Scientist: How does a nanobody hold a surface that mixes water-loving and water-avoiding groups? This site on the DNA-binding HxlR family transcriptional regulator from Methanococcus maripaludis sets lysines and serines among tyrosines and isoleucines.

The target sequence is MILKILSKKHVKEILKTIESHKSIYYGQLKKETGLNSGNLSKLLNELLDFGFITKEEVPTDTKIINVYYDLTEKGKEALKVYEIIDRLS

The starting nanobody is QVQLQESGGGLVQAGGSLRLSCAASGYTDNIDIMAWYRQAPGKEREFVAAIYIDGSINYADSVKGRFTISRDNAKNTVYLQMNSLKPEDTAVYYCAASDFGEYGEYTYWGQGTQVTVSS

Here is the predicted structure of the unmutated complex.
């Protein structure tokens, strides 16, 4: 299950992008990855469910709830898995 | 760009029902939120309901239990089912959408549809 998620297209890119920003606004993550809303939302929900990332909700004056993502300790370890894979390839 | 077109407004007696529609067209792949706002004469525009791409739904307290927001993804259309209507629901209802391009902003707005509830 974990290897299946980590092998999905764009997951490495998403996790690395979150790492580089330390806490990234959803709109910025969408811009930097180039993913559409449906694809990105689906992948982020899977990453949340497996405990690789956390989500912080920030209310606004317009009643929009802005969302920020950050890596968990497990998410940081997942990035090391990619490093190992690169060495074996 | 995205265009939003509301429909379904009209006159209804108190206690009645109406269903509003908002059809989105254009480049809709990046829409994360679709929402309904309303504005009565002489009042500030107020939030009614929102539906997010992940399926999350929020309602204003004043409509909770009476209004239902829903989405038909195949048609890129959002609906507002309004039941048990009251005269204080009388307003122009606006559809809005956000792609999170600007922090906390609705980027796209419809022209509005009038809802009038007579006593």
């Amino acid at each position: 299950m974990i290897l299946k998620i980590l092998s999905k297209k764009h997951v490495k890119e998403i996790l690395k992008t979150i790492e580089s920003h330390k806490s990234i606004y959803y709109g910025q993550l969408k811009k930097e990855t180039g993913l559409n809303s449906g694809n990105l939302s689906k992948l982020l929900n899977e990453l949340l469910d497996f405990g690789f990332i956390t989500k912080e909700e920030v209310p606004t004056d317009t009643k929009i709830i802005n969302v920020y993502y950050d890596l968990t300790e497990k998410g940081k370890e997942a990035l090391k898995v990619y490093e190992i894979i690169d060495r074996l390839s | 760009q995205v265009q939003l077109q509301e429909s379904g407004g009209g006159l209804v007696q108190a206690g009645g029902s109406l269903r509003l529609s908002c059809a989105a067209s254009g480049y809709t792949d990046n829409i994360d939120i679709m929402a309904w706002y309303r504005q009565a004469p002489g009042k500030e525009r107020e939030f009614v309901a929102a539906i997010y791409i992940d399926g999350s739904i929020n309602y204003a307290d004043s409509v909770k239990g009476r209004f239902t927001i829903s989405r038909d993804n195949a048609k890129n259309t959002v609906y507002l089912q309004m039941n048990s209507l009251k005269p204080e629901d009388t307003a122009v209802y606006y559809c809005a959408a956000s792609d999170f391009g600007e922090y906390g902003e609705y980027t796209y707005w419809g022209q509005g549809t009038q809802v009038t509830v007579s006593s």

Colleague: Polar groups need partners to replace the water they lose, while hydrocarbon needs a close fit. Every structure here is computed, and each shift in binding comes from a prediction model's assessment of the interface, not from measurement. Numbering runs sequentially along each chain, with no antibody scheme.

Scientist: The first trial is F100→V in the binder's CDR3 loop. F100 rests against target Y25, Y26, I64 and N66, and its backbone hydrogen-bonds to Y25. If built, would this variant bind better than the start?

Colleague: Probably not; it is predicted to fall short. No reliable pose emerges, but a short, branched valine may be unable to cover the surface that the ring spans.

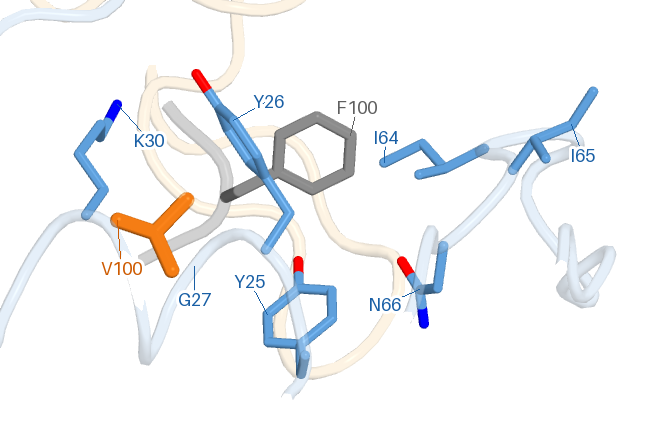
F100→V near target Y25, Y26, I64 and N66, with the old side chain gray, the new one orange and target residues blue. Only one of the repeated predictions is pictured each time, with dashes for its possible hydrogen bonds; the discussion ignores those that don't recur across predictions.

Scientist: Does F100→L, replacing the same ring, reduce affinity?

Colleague: No, predicted affinity seems steady, and F100 stays. Leucine keeps the backbone bond to target Y25 and the packing against Y26, though its other packing goes, as does that of binder Y103 on target Y25. Its longer reach may explain why it fares better than valine.

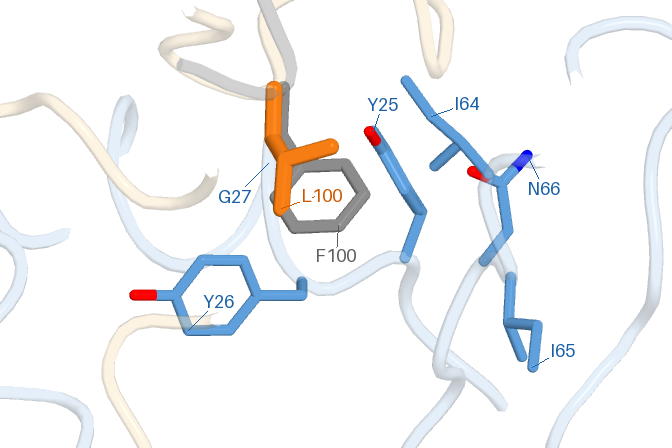
F100→L beside target Y25, Y26, I64 and N66.

Scientist: In CDR1, the backbone of N30 hydrogen-bonds to target K30 and S37. Is N30→S an improvement?

Colleague: No, a predicted regression, with no dependable pose. Serine has the same backbone groups, so the asparagine side chain may help hold them in position.

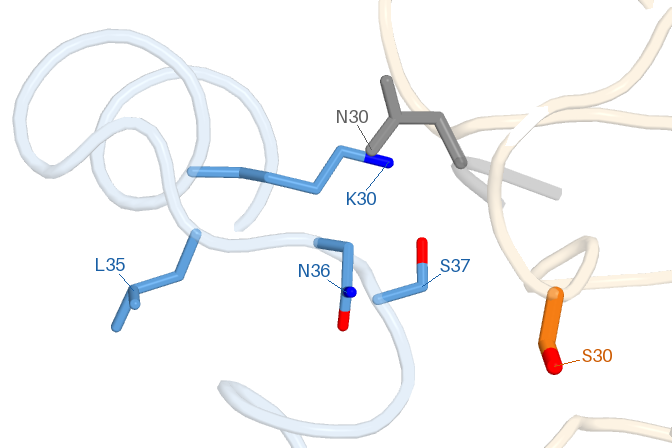
N30→S, laid onto the earlier design's pose, near target K30, L35, N36 and S37.

Scientist: G104 in CDR3 makes backbone hydrogen bonds to target T62 and N66. Would a G104→Y variant outdo the start?

Colleague: Probably not; it is expected to bind less well. Its placement is uncertain, but tyrosine may crowd the loop or resist a bend that glycine allows.

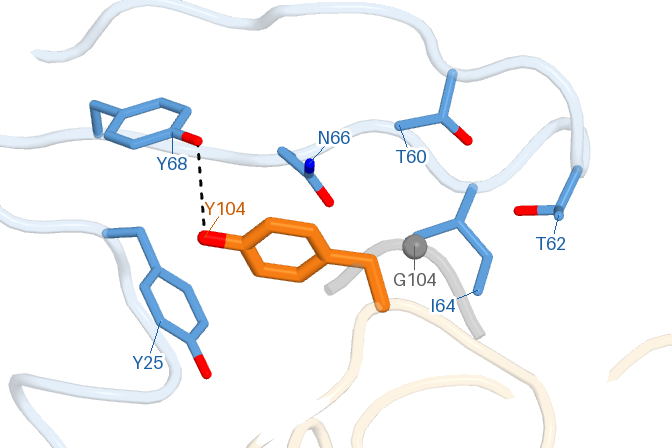
G104→Y near target Y25, T62, I64 and N66.

Scientist: S98, also in CDR3, only grazes target I64. Does S98→I weaken binding?

Colleague: No, computed affinity rises, making this the best design so far. I98 packs against target I64, plausibly burying hydrocarbon that serine leaves exposed. Binder I53 gains contact with target G38, binder N58 bonds to the backbone of target K63, and binder D99 trades its backbone bond to target K30 for a salt bridge. Target Y25 loses its bond to binder F100 and its packing with binder Y103.

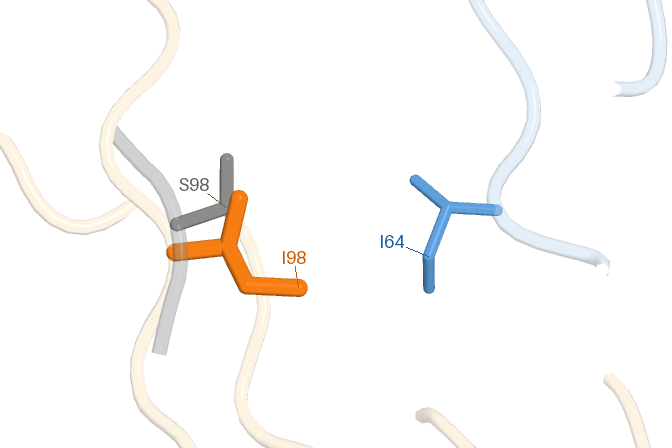
S98→I beside target I64.

Scientist: With I98 carried forward, take Y52→F in CDR2. Y52 hydrogen-bonds to the backbone of target I65. Does this improve binding?

Colleague: No, the prediction is a large regression, and the pose is unresolved. Phenylalanine lacks only the hydroxyl, which suggests that its bond to the target backbone is an important anchor.

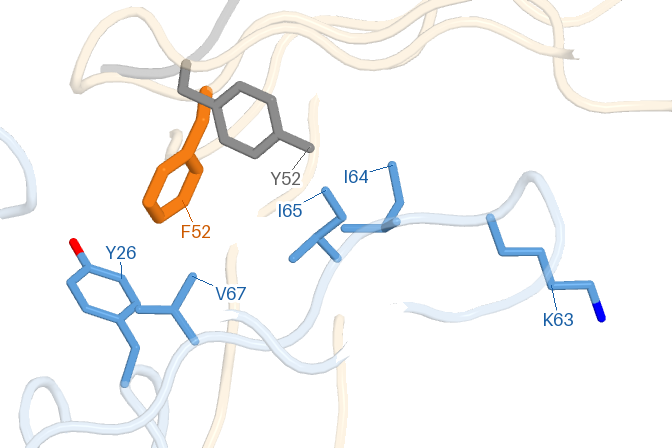
Y52→F near target K63, I64 and I65.

Scientist: N58 in CDR2 hydrogen-bonds to the backbone of target K63. Assuming N58→I were built, would it beat the best design so far?

Colleague: Probably not; modelled binding is weaker. Isoleucine lies against target I65 but gives up the hydrogen bond, and binder I53 loses contact with target G38. The new packing apparently cannot repay those losses.

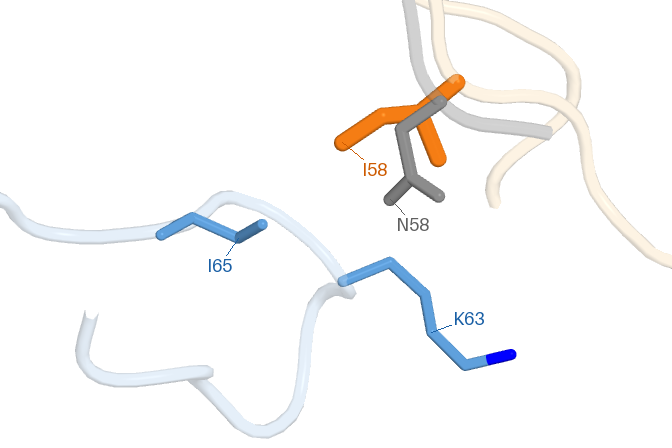
N58→I beside target K63 and I65.

Scientist: I31 in CDR1 just brushes target S37. Does I31→Y lower affinity?

Colleague: Yes, predicted affinity drops. The tyrosine finds no lasting contact, and backbone bonds vanish between binder D29 and target S37 and between binder N30 and target K30. Accommodating the ring may displace the loop.

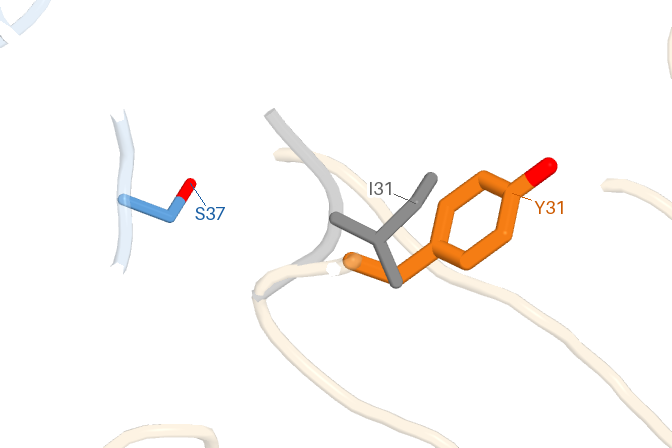
I31→Y near target S37.

Scientist: I53 in CDR2 sits against target S37, G38 and S41. Does I53→Y make a better binder?

Colleague: No, it is predicted to be far worse. Tyrosine still meets S37 and G38 but loses S41. These small helix residues may suit a compact side chain better, although the contacts alone hardly explain so large a drop.

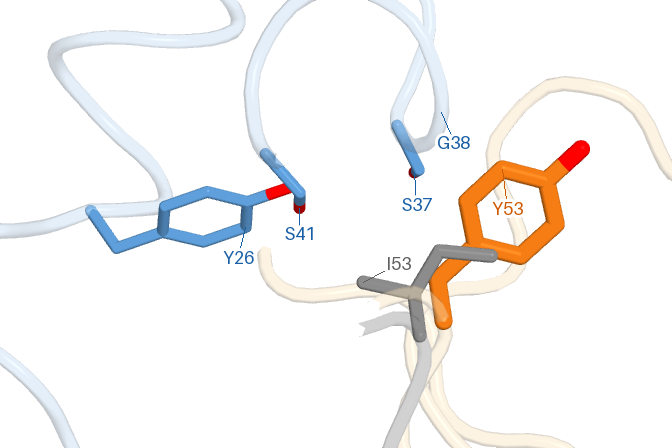
I53→Y beside target S37, G38 and S41.

Scientist: E105 in CDR3 makes only glancing contact with target Y25. Would E105→L, once built, bind more tightly than the best design so far?

Colleague: Probably not; they are expected to be even, so E105 stays. Leucine merely skims target Y25 and I64, probably burying too little to matter.

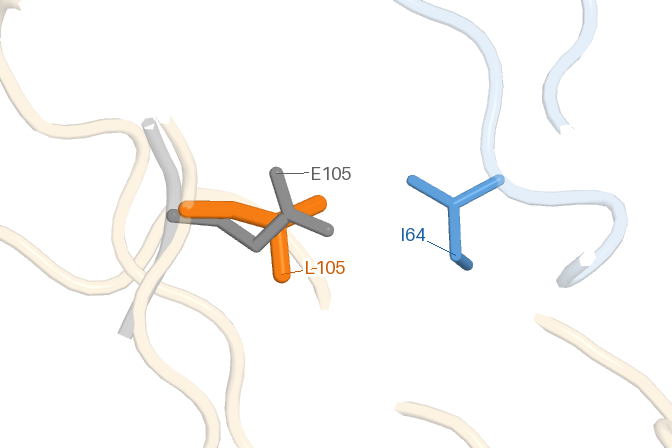
E105→L near target I64.

Scientist: G101 in CDR3 lightly touches target Y25, G27 and Q28. Does G101→L cost affinity?

Colleague: No, modelled affinity increases, and this becomes the best design so far. Leucine touches the same residues just as lightly, but binder Y52 gains packing against target I65, and the backbone of binder G104 bonds to target Y25. The benefit may be indirect, through a loop with less freedom to move.

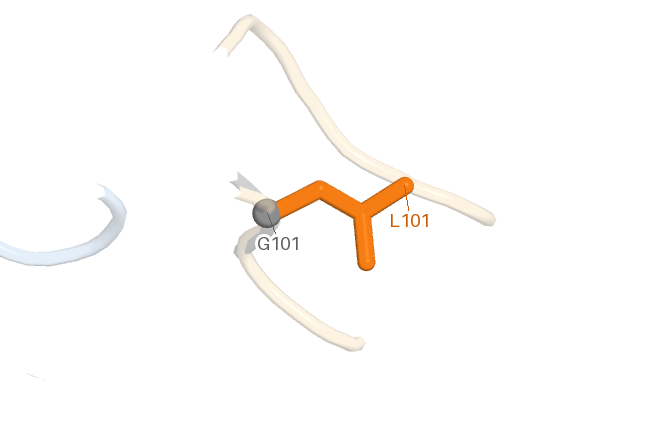
G101→L, with no target residue close enough to be drawn.

Scientist: Keeping I98 and L101, return to binder N30 and its backbone bonds to target K30 and S37. Is N30→L an improvement?

Colleague: No, a large predicted regression. Leucine loses those bonds and only grazes S37. Binder D29 exchanges its backbone-to-backbone bond with S37 for another hydrogen bond, and binder I53 loses target G38. Binder Y37 gains a bond to target T62, and binder E102 swaps a like-charged neighbour, target E32, for a salt bridge with target K31, apparently without compensating. Since serine also falls short, asparagine may be particularly suited to shaping CDR1.

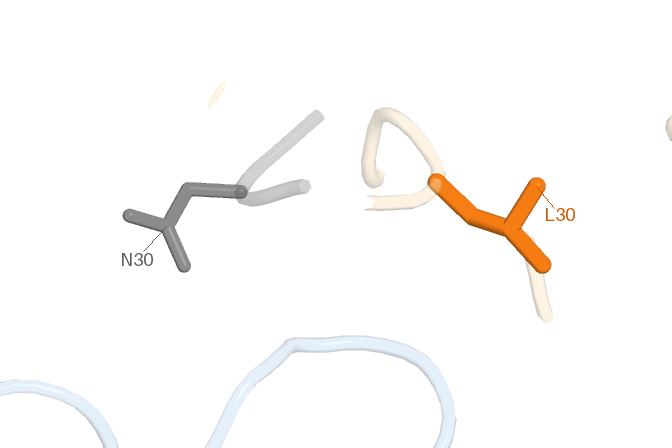
N30→L, with the old binder laid onto the new pose and no target residue near enough to be drawn.

Scientist: D32 in CDR1 hydrogen-bonds to target Y26 and S37, leans on Y26 and forms a salt bridge with K30. Would a D32→Y variant surpass the best design so far?

Colleague: Probably not; it is predicted to fall far short. There is no trustworthy pose, but tyrosine removes the charge that complements lysine and probably overfills the space where a small carboxylate links polar partners.

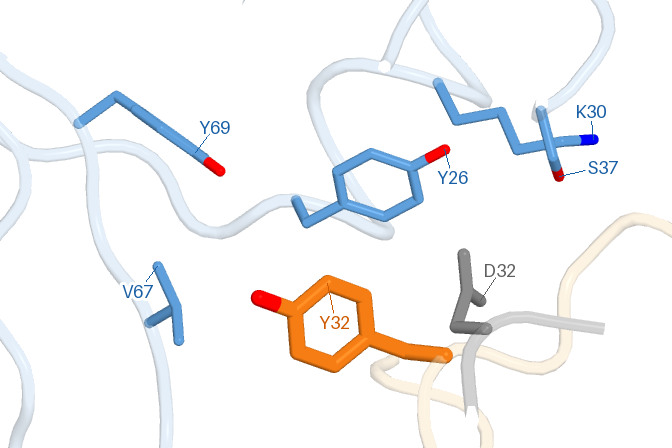
D32→Y among target Y26, K30 and S37.

Scientist: The backbone of binder G104 now bonds to target Y25. Does G104→Y reduce affinity in this setting?

Colleague: Yes, computed affinity falls sharply. The bond disappears, leaving only faint contact with Y25. Tyrosine falls short in both backgrounds, which suggests a need for glycine's small size or flexibility.

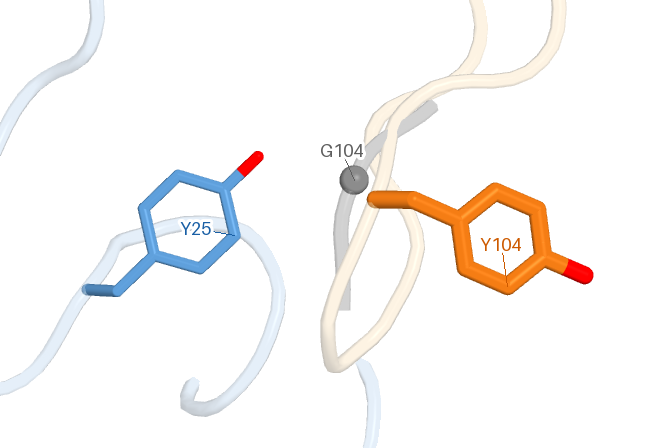
G104→Y beside target Y25.

Scientist: I33 in CDR1 packs against target I64. Does I33→V represent a gain in binding?

Colleague: Yes, a predicted improvement, and V33 joins the best design so far. Valine still meets I64, while Y37 in the binder's framework regains a hydrogen bond to the backbone of target T62. Trimming one carbon may let this stretch of target settle closer.

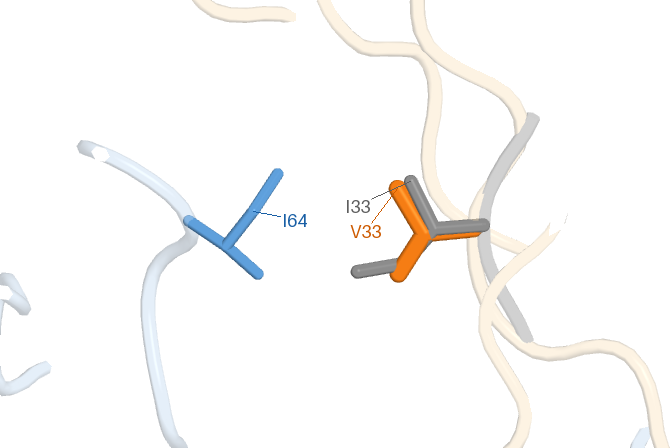
I33→V beside target I64.

Scientist: Binder F100 now lies against target Y25, Y26 and I64, with a backbone bond to K30. If F100→L were built here, would it come out ahead?

Colleague: Probably not; weaker binding is expected. Leucine keeps Y26 and the K30 bond but loses Y25 and I64. Binder D32 gains packing against target K30, while the bonds from binder Y37 to target T62 and from binder G104 to target Y25 disappear. The same change is neutral in the starting design, so the ring's breadth seems to matter more in these surroundings.

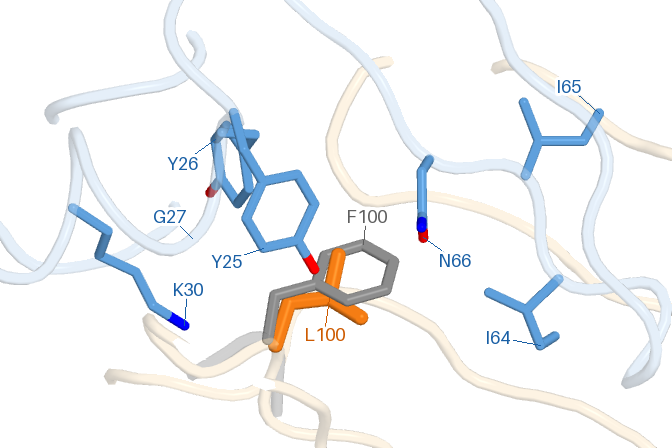
F100→L near target Y25, Y26, K30 and I64.

Scientist: Binder I31 still has marginal contact with target S37. Does I31→L diminish affinity?

Colleague: No, predicted affinity holds steady, and I31 stays. The leucine's backbone bonds to S37, while binder framework residue F47 loses its packing against target I64. The gain and loss may cancel.

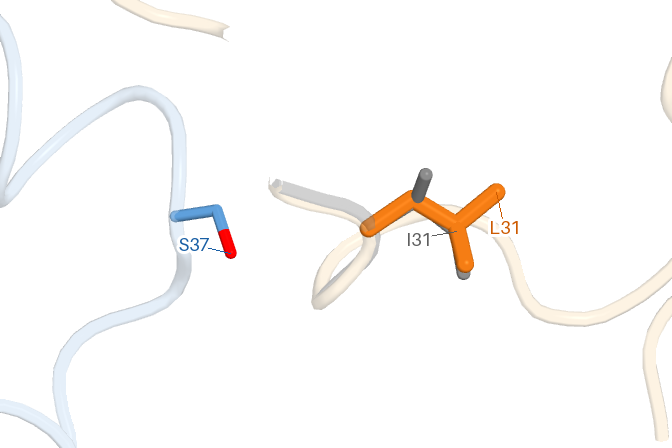
I31→L near target S37.

Scientist: Which design is best overall?

Colleague: The one carrying S98→I, G101→L and I33→V. It is predicted to bind far better than the start, with a confidently modelled interface.

Its sequence is QVQLQESGGGLVQAGGSLRLSCAASGYTDNIDVMAWYRQAPGKEREFVAAIYIDGSINYADSVKGRFTISRDNAKNTVYLQMNSLKPEDTAVYYCAAIDFLEYGEYTYWGQGTQVTVSS

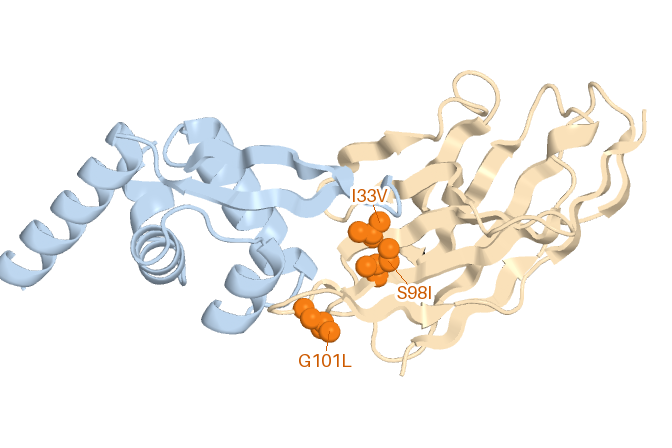
The whole final complex, with the target pale blue, the binder pale orange and the side chains that differ from the start as orange spheres.

Scientist: What does this target want from a binder?

Colleague: The predictions favor closely fitted hydrophobic side chains around target I64, supplied by binder V33, F47, I98 and F100, whose ring also covers target Y25 and Y26. They prefer isoleucine to tyrosine at binder position 53, against the helix, and leucine to glycine at 101, perhaps for loop shape.

They also favor specific polar partners: binder D32 and D99 for the charge of target K30, and the binder's Y52 hydroxyl and N58 amide for the backbone of target I65 and K63. Binder N30 and G104 bond through their own backbones, yet tolerate none of the replacements tried. The changes to avoid, by these predictions, are removing those polar groups, shrinking F100, and putting tyrosine at binder positions 31, 32, 53 or 104.